Client: Which surface of the FAD assembly factor SdhE from Thiomicrorhabdus does this antibody Fv cover?

The target sequence: MNDMESQQSFEIWKKQMRFAAKRGNLETELLLVKFINQLQFYPQEDRQHLQQLLAQSDQDLFCWLLQASEHVDPACDDSIPAQFRSLIQQIKTVYLS

The starting heavy and light chains: VH: EVQLVESGGGLVQPGGSLRLSCAASEFTISLNLMSWVRQAPGKGLEWVSVISIVGSTKYADSVKGRFTISRDNSKNTLYLQMNSLRAEDTGVYYCARFGSSESHYWGQGTLVTVSS VL: DIQMTQSPSSLSASVGDRVTITCQASQDVLDYLNWYQQKPGKAPKLLIFDATNLVTGVPSRFSASGSGTDFTFTISSLQPEDIATYYCHQFLKLPFTFGQGTRLEIK

This is the structural model for those sequences.
């Protein structure tokens, strides 16, 4: 597979992930889309992990990404599955500000 | 129906202050990304400020350090505190909710006139 | 900041004409672009969301196409009530910037 075809495959995967990121809440969606857009290289294991996160319920993602903090909703913070904690933090770090 | 109603506009001298309010009905301000957009007479729309669901704020360069966006969740109301007003701040100020799909809503606007 | 450039800045056309307005983004905005109609003394009214989708209740003579950086808004048969200023608006990246507007008049 040449570099052009490999880059094309990665960009197709990113488009699929942006489609999977569409949500009823704009800020949840934009956080996910911004994270996906800035990816320049992503190992296969991490791709599968992100796909698993995007398959979680809209309510859970809203809770984990936008409501989870000691000052807003500590129950949302406590509810983040251990397997997603690092990924959620990475996404929040890239967000709007 | 979703409604946004701005108030607090008026005539003020340069260097003065005003506080704009935007009361929301049929949705919760704190669960949505909320924005202020302004329009000078005869001119285009200009983004002014945004407050995110997590409380993070951003401002247009032309208003940084002078304007403060905030919200009061108990009153379901968005605010824009405008200090050190200048003639170029004159315009109609709109409260807006930019959402997903069709869910983009605007208030009617409130006029701010900065003049001697 | 993402600059949004509309063309033309103003346009005069006859009832029944096809009207086309373009909007170019300085960076890729994907499909996060809306088209608004604004009449004097009124708030902007959403006509097209997410680059191509017609808002429920908006007449079918309005349409739009494009993605990425190049967007087109069309009125297939201009009506007298379409006199307004039209804006494109990107909402992918802060600040959520507007085009400078296109003033549409009837000859």
């Amino acid at each position: 597979m040449n570099d052009m075809e490999s880059q094309q495959s990665f960009e197709i995967w990113k488009k699929q992930m942006r489609f999977a990121a569409k949500r009823g809440n704009l800020e949840t969606e934009l956080l996910l889309v911004k994270f996906i857009n800035q990816l320049q290289f992503y190992p296969q294991e991490d791709r599968q992990h992100l796909q698993q996160l995007l398959a979680q319920s809209d309510q859970d993602l809203f809770c984990w990404l936008l409501q989870a903090s000691e000052h807003v909703d500590p129950a949302c913070d406590d509810s983040i599955p251990a397997q997603f904690r690092s990924l959620i933090q990475q996404i929040k770090t890239v967000y709007l500000s | 129906e979703v409604q946004l109603v701005e108030s607090g506009g008026g005539l003020v001298q340069p260097g003065g202050s005003l506080r704009l309010s935007c009361a929301a009905s049929e949705f919760t301000i704190s669960l949505n990304l909320m924005s202020w957009v302004r329009q000078a007479p005869g001119k285009g729309l200009e983004w002014v400020s945004v407050i995110s669901i997590v409380g993070s704020t951003k401002y247009a360069d032309s208003v940084k350090g002078r304007f403060t966006i905030s919200r009061d969740n108990s009153k379901n109301t968005l605010y824009l505190q405008m200090n050190s007003l200048r003639a170029e701040d004159t315009g109609v100020y709109y409260c807006a909710r930019f959402g997903s799909s069709e869910s983009h809503y605007w208030g009617q606007g409130t006029l701010v006139t900065v003049s001697s | 900041d993402i600059q949004m450039t509309q063309s033309p800045s103003s346009l005069s056309a006859s009832v029944g004409d096809r009207v086309t307005i373009t909007c170019q983004a300085s960076q890729d905005v994907l499909d996060y672009l809306n088209w608004y109609q604004q009449k004097p003394g009124k708030a902007p009214k959403l006509l097209i969301f997410d680059a191509t989708n017609l808002v429920t209740g908006v007449p079918s003579r309005f349409s739009a196409s494009g993605s990425g950086t190049d967007f087109t808004f069309t009125i297939s048969s201009l009506q007298p009530e379409d006199i307004a200023t039209y804006y494109c608006h990107q909402f992918l990246k802060l600040p959520f910037t507007f085009g400078q507007g296109t003033r549409l008049e009837i000859k």

Consultant: It covers a mostly helical patch: R18, the loop from K22 to N25, the helix running from L26 through L30, and nearby F62 and L66. All structures and effects on binding here come from a model, with nothing measured. Numbering is sequential along each chain. Binder residues are marked heavy or light, and unmarked ones are the target's.

Client: The first trial pairs heavy F98H with light L92K. What happens?

Consultant: The pair is predicted to be neutral, so the baseline stays. Heavy 98 only grazes L26 either way, and light 92 remains at the fringe of target L30 and N37. Neither seems to carry much of the interface.

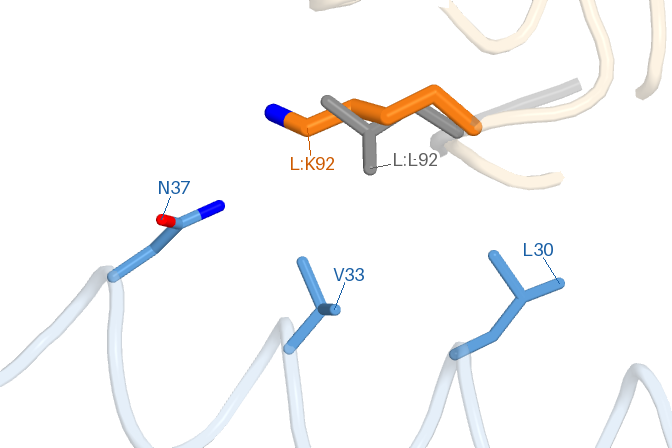
Light L92K near target L30, V33 and N37, with the old side chain gray, the new one orange and target residues blue. These views use one predicted model apiece and draw its polar contacts as dashes; the text goes by what most predictions agree on, which may be fewer bonds.

Client: What about heavy V54M, K58S, G99Y and S100T?

Consultant: They are predicted to weaken binding. In CDR-H2, heavy M54 adds Y95 to its contact with L66, while heavy 58 stays clear of the target. In CDR-H3, heavy Y99 and T100 both hydrogen-bond to the G24 backbone. These added contacts don't explain the decline.

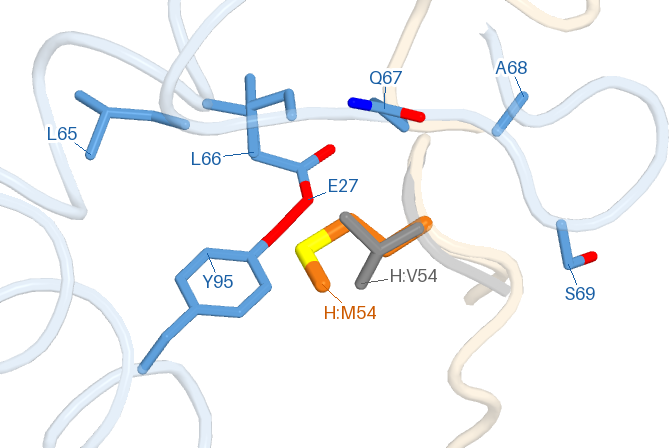
Heavy V54M with target E27, L66 and Y95.

Client: And heavy S52I with G99L?

Consultant: That design is much less likely to bind, by the model. Heavy I52 now rests against E27 and Y95, but heavy L99 only skims G24 and L26. Although heavy S100 gains a hydrogen bond to E29, heavy L31 loses its backbone bond to N25. The extra bulk may unseat the loops.

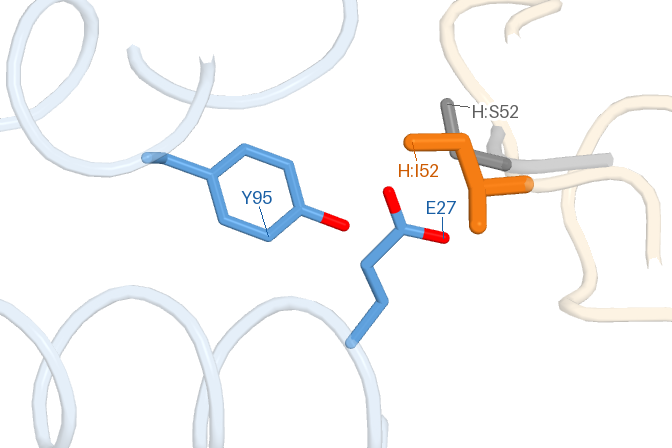
Heavy S52I with target E27 and Y95.

Client: How do heavy V54R and light K93E fare?

Consultant: Together they are predicted to boost binding, and they enter the baseline. Heavy V54 simply lay against L66. Arginine keeps that contact, adds target L31, forms a salt bridge with E27 and hydrogen-bonds to the backbones of K92 and V94. In CDR-L3, light K93 had no steady partner, whereas glutamate pairs with K34. Matching charges plausibly helps at both sites, though their shares are unknown.

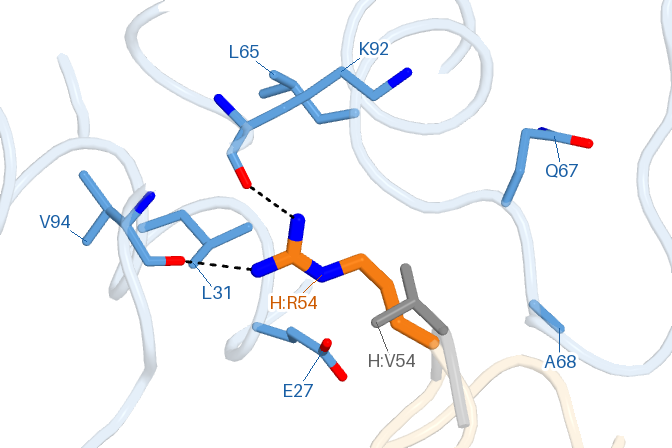
Heavy V54R with target E27, L31, K92 and V94.

Client: Next is heavy G99Y with light E93Y.

Consultant: This is predicted to be deleterious. Heavy Y99 again reaches G24 and N25, but light Y93 merely leans on K34, where glutamate made a salt bridge. The lost charge pair may be the cost, or the bulk at heavy 99.

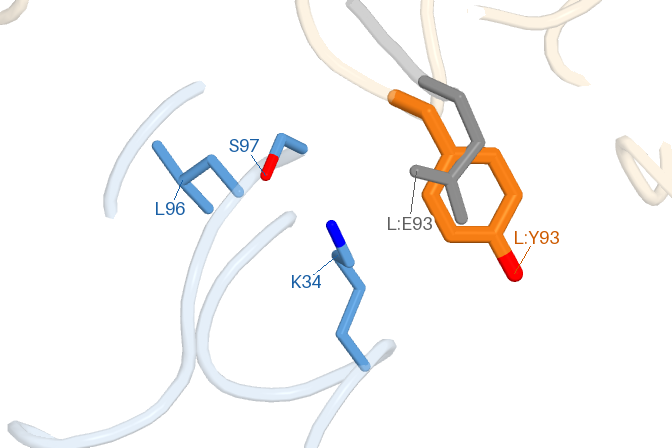
Light E93Y with target K34, L96 and S97.

Client: What do heavy I53V and light Y32R do?

Consultant: They are predicted to diminish binding. Heavy V53 keeps isoleucine's contacts with E27, F62 and L66. In CDR-L1, light Y32 hydrogen-bonded to E29 and lay across target L30 and V33. Arginine pairs with E29 but gives up that packing and brings positive charge beside K22, making it the likelier culprit. The binder shifts, losing its bonds to N25 and K34.

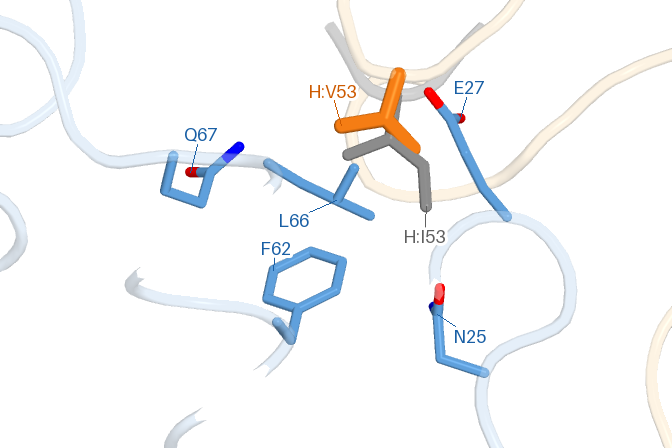
Heavy I53V with target E27, F62 and L66.

Client: And heavy S100D with light F96L?

Consultant: Binding is predicted to weaken. Heavy S100 hydrogen-bonded to the backbones of R23 and G24, while aspartate, normally unable to donate such bonds, just sits against G24. Light L96 no longer reaches target L30 as phenylalanine did. Either loss could matter.

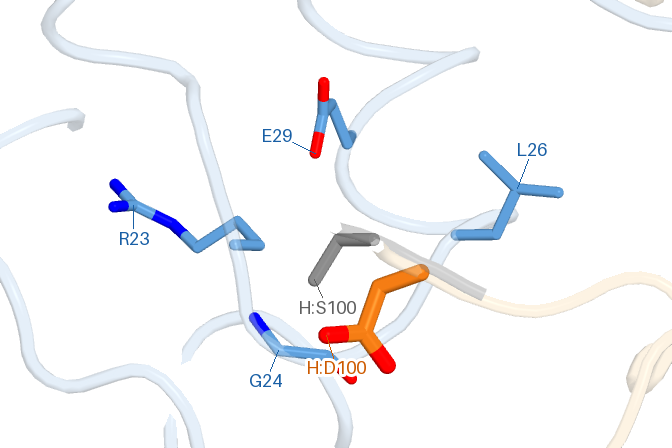
Heavy S100D with target R23, G24, L26 and E29.

Client: How about heavy I53L, R54I, G99W and S100D?

Consultant: The set is predicted to be strongly deleterious. Heavy L53 loses L66, and heavy I54 trades arginine's salt bridge and hydrogen bonds for packing on Y95 and target L96. Heavy W99 gains a backbone bond to L26, but heavy D100 loses serine's bonds. The binder also moves, breaking its links to N25 and K34, so blame is hard to assign.

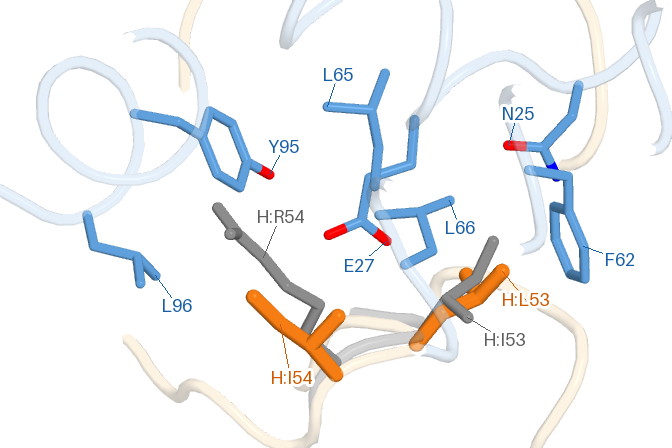
Heavy R54I and I53L with target E27, F62, L66, Y95 and L96.

Client: What of heavy I53Y and G55N with light Y32F and E93N?

Consultant: They are predicted to diminish binding sharply. Heavy Y53 extends to Q67 and V72, and its neighbour heavy R54 loses its bonds to K92 and V94, perhaps displaced by the ring. Heavy N55 makes no steady contact. Light F32 lacks the hydroxyl that bonded to E29, and light N93 holds K34 with a hydrogen bond instead of a salt bridge.

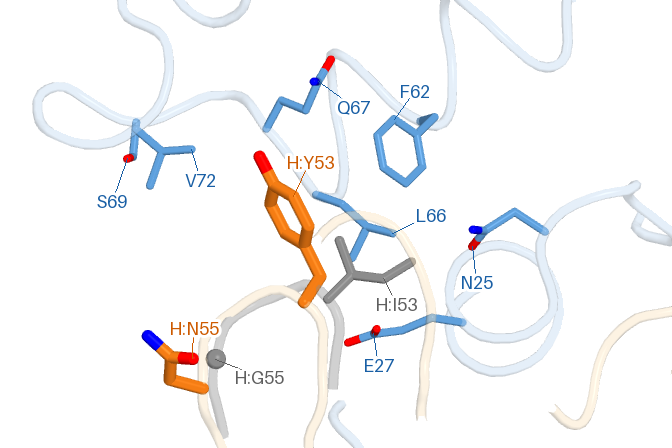
Heavy I53Y and G55N with target E27, F62, L66, Q67 and V72.

Client: In CDR-H1, what comes of heavy L31F and L33N?

Consultant: By the model, binding becomes far less likely. Heavy F31 keeps leucine's contacts with N25 and F62, and heavy 33 only brushes the target either way. However, heavy R54 again lets go of K92 and V94, which suggests an indirect effect on the neighbouring loop.

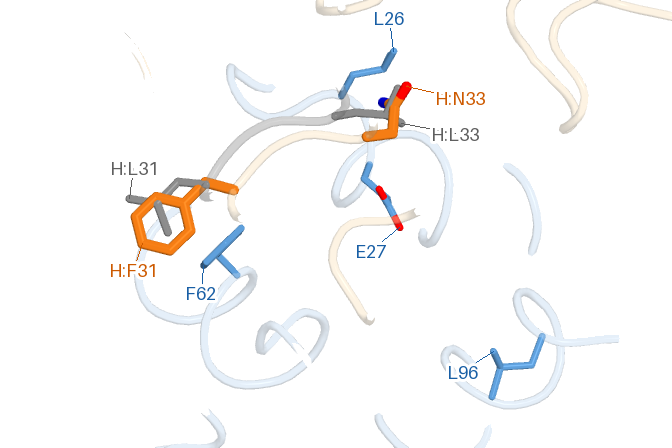
Heavy L31F and L33N with target L26, E27, F62 and L96.

Client: And heavy L31N with I53V?

Consultant: This pair is predicted to strengthen binding and joins the baseline. Heavy N31 retains the backbone bond to N25 and the contact with F62, while heavy V53 still meets E27, F62 and L66. With the same partners before and after, the contacts don't account for the gain.

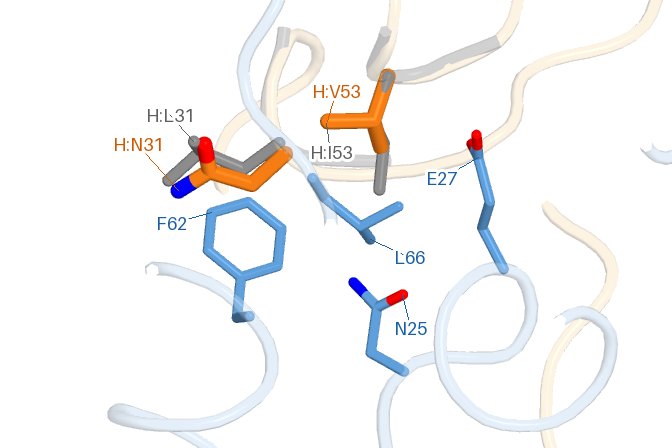
Heavy I53V and L31N with target N25, E27, F62 and L66.

Client: What about heavy G99P and light L92T?

Consultant: They are predicted to weaken binding greatly. Heavy 99 still only grazes L26, and light 92 stays peripheral, near target L30. The contacts offer little explanation, though proline's rigid backbone might distort CDR-H3.

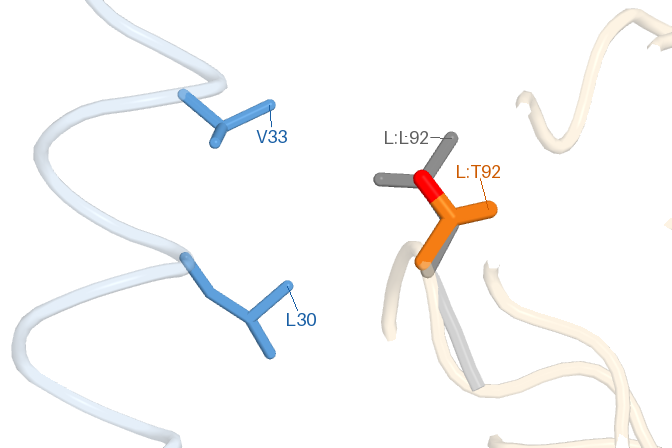
Light L92T with target L30 and V33.

Client: How do heavy G55N, G99S and H104T fare with light F91L?

Consultant: All four carry forward, as the combination is predicted to be beneficial. Heavy N55 and T104 have no steady target contact, heavy S99 skims L26 as glycine did, and light L91 touches L26 more loosely than phenylalanine. Light L30 regains contact with R18, while heavy S100 loses its bond to R23. No single mutation clearly earns the credit.

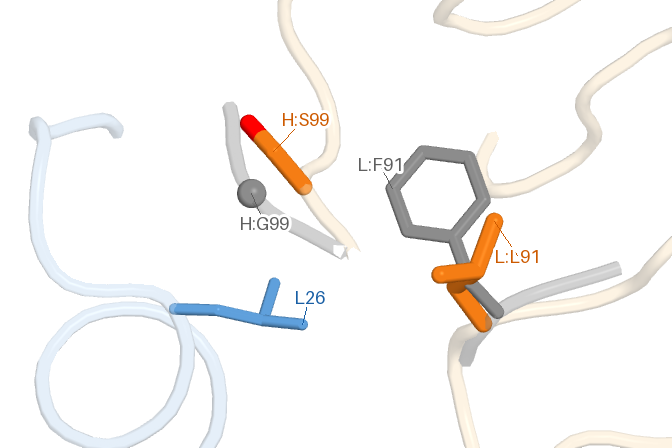
Light F91L and heavy G99S with target L26.

Client: And heavy N32L with light E93Y?

Consultant: The design is less likely to bind, by the model. Heavy 32 hardly meets N25 in either form. Light Y93 keeps contact with S97 but forfeits the K34 salt bridge. A second decline with this tyrosine suggests that the charge matters.

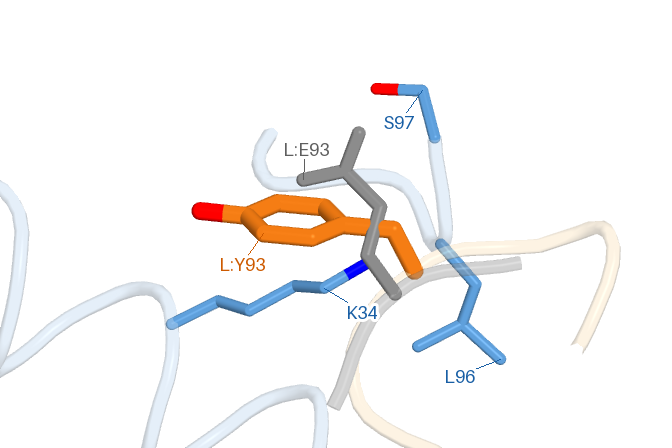
Light E93Y with target K34, L96 and S97.

Client: What about heavy S52T, N55G, S56T and K58L?

Consultant: Their net effect is predicted to be neutral, and the baseline stands. Heavy 52 still only brushes E27, heavy 55 and 56 contribute little contact, and heavy L58 loosens lysine's hold on S97. These edge positions appear tolerant of such changes.

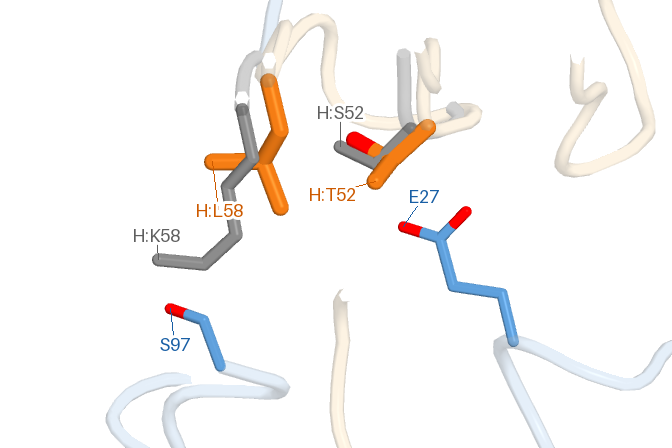
Heavy K58L and S52T with target E27 and S97.

Client: Which design is best overall?

Consultant: The one carrying heavy L31N, I53V, V54R, G55N, G99S and H104T with light F91L and K93E. It is predicted to bind far better than the start, with a confidently modelled interface.

Its sequences: VH: EVQLVESGGGLVQPGGSLRLSCAASEFTISNNLMSWVRQAPGKGLEWVSVISVRNSTKYADSVKGRFTISRDNSKNTLYLQMNSLRAEDTGVYYCARFSSSESTYWGQGTLVTVSS VL: DIQMTQSPSSLSASVGDRVTITCQASQDVLDYLNWYQQKPGKAPKLLIFDATNLVTGVPSRFSASGSGTDFTFTISSLQPEDIATYYCHQLLELPFTFGQGTRLEIK

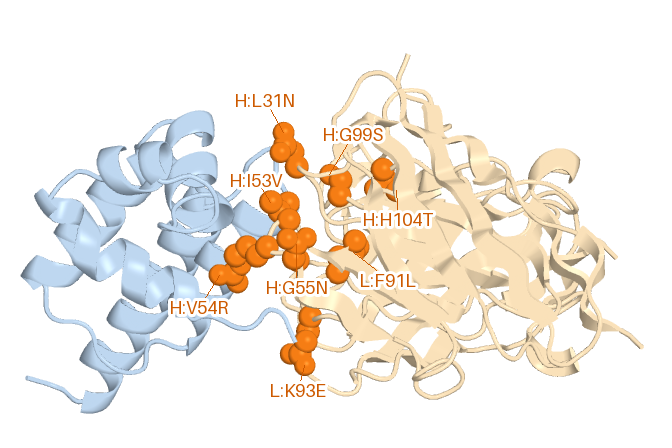
The whole final complex, with the target pale blue, the binder pale orange and side chains that differ from the start as orange spheres.

Client: So what does this target want from a binder?

Consultant: Every trial combines mutations, so individual roles are inferred. The predictions favor complementary charges: arginine at heavy 54 for E27 and the K92 and V94 backbones, and glutamate at light 93 for K34, alongside the light D50 salt bridge to K22. They favor compact side chains against F62, with asparagine at heavy 31 and valine at heavy 53. Tyrosine at light 32 and phenylalanine at light 96 cover target L30, while the hydroxyls of light Y32 and heavy S100 bond to E29.

They disfavor anything but glycine or serine among the residues tried at heavy 99, aromatic rings at heavy 31 or 53, aspartate at heavy 100, positive charge beside K22, and trading either the E27 or the K34 salt bridge for packing alone.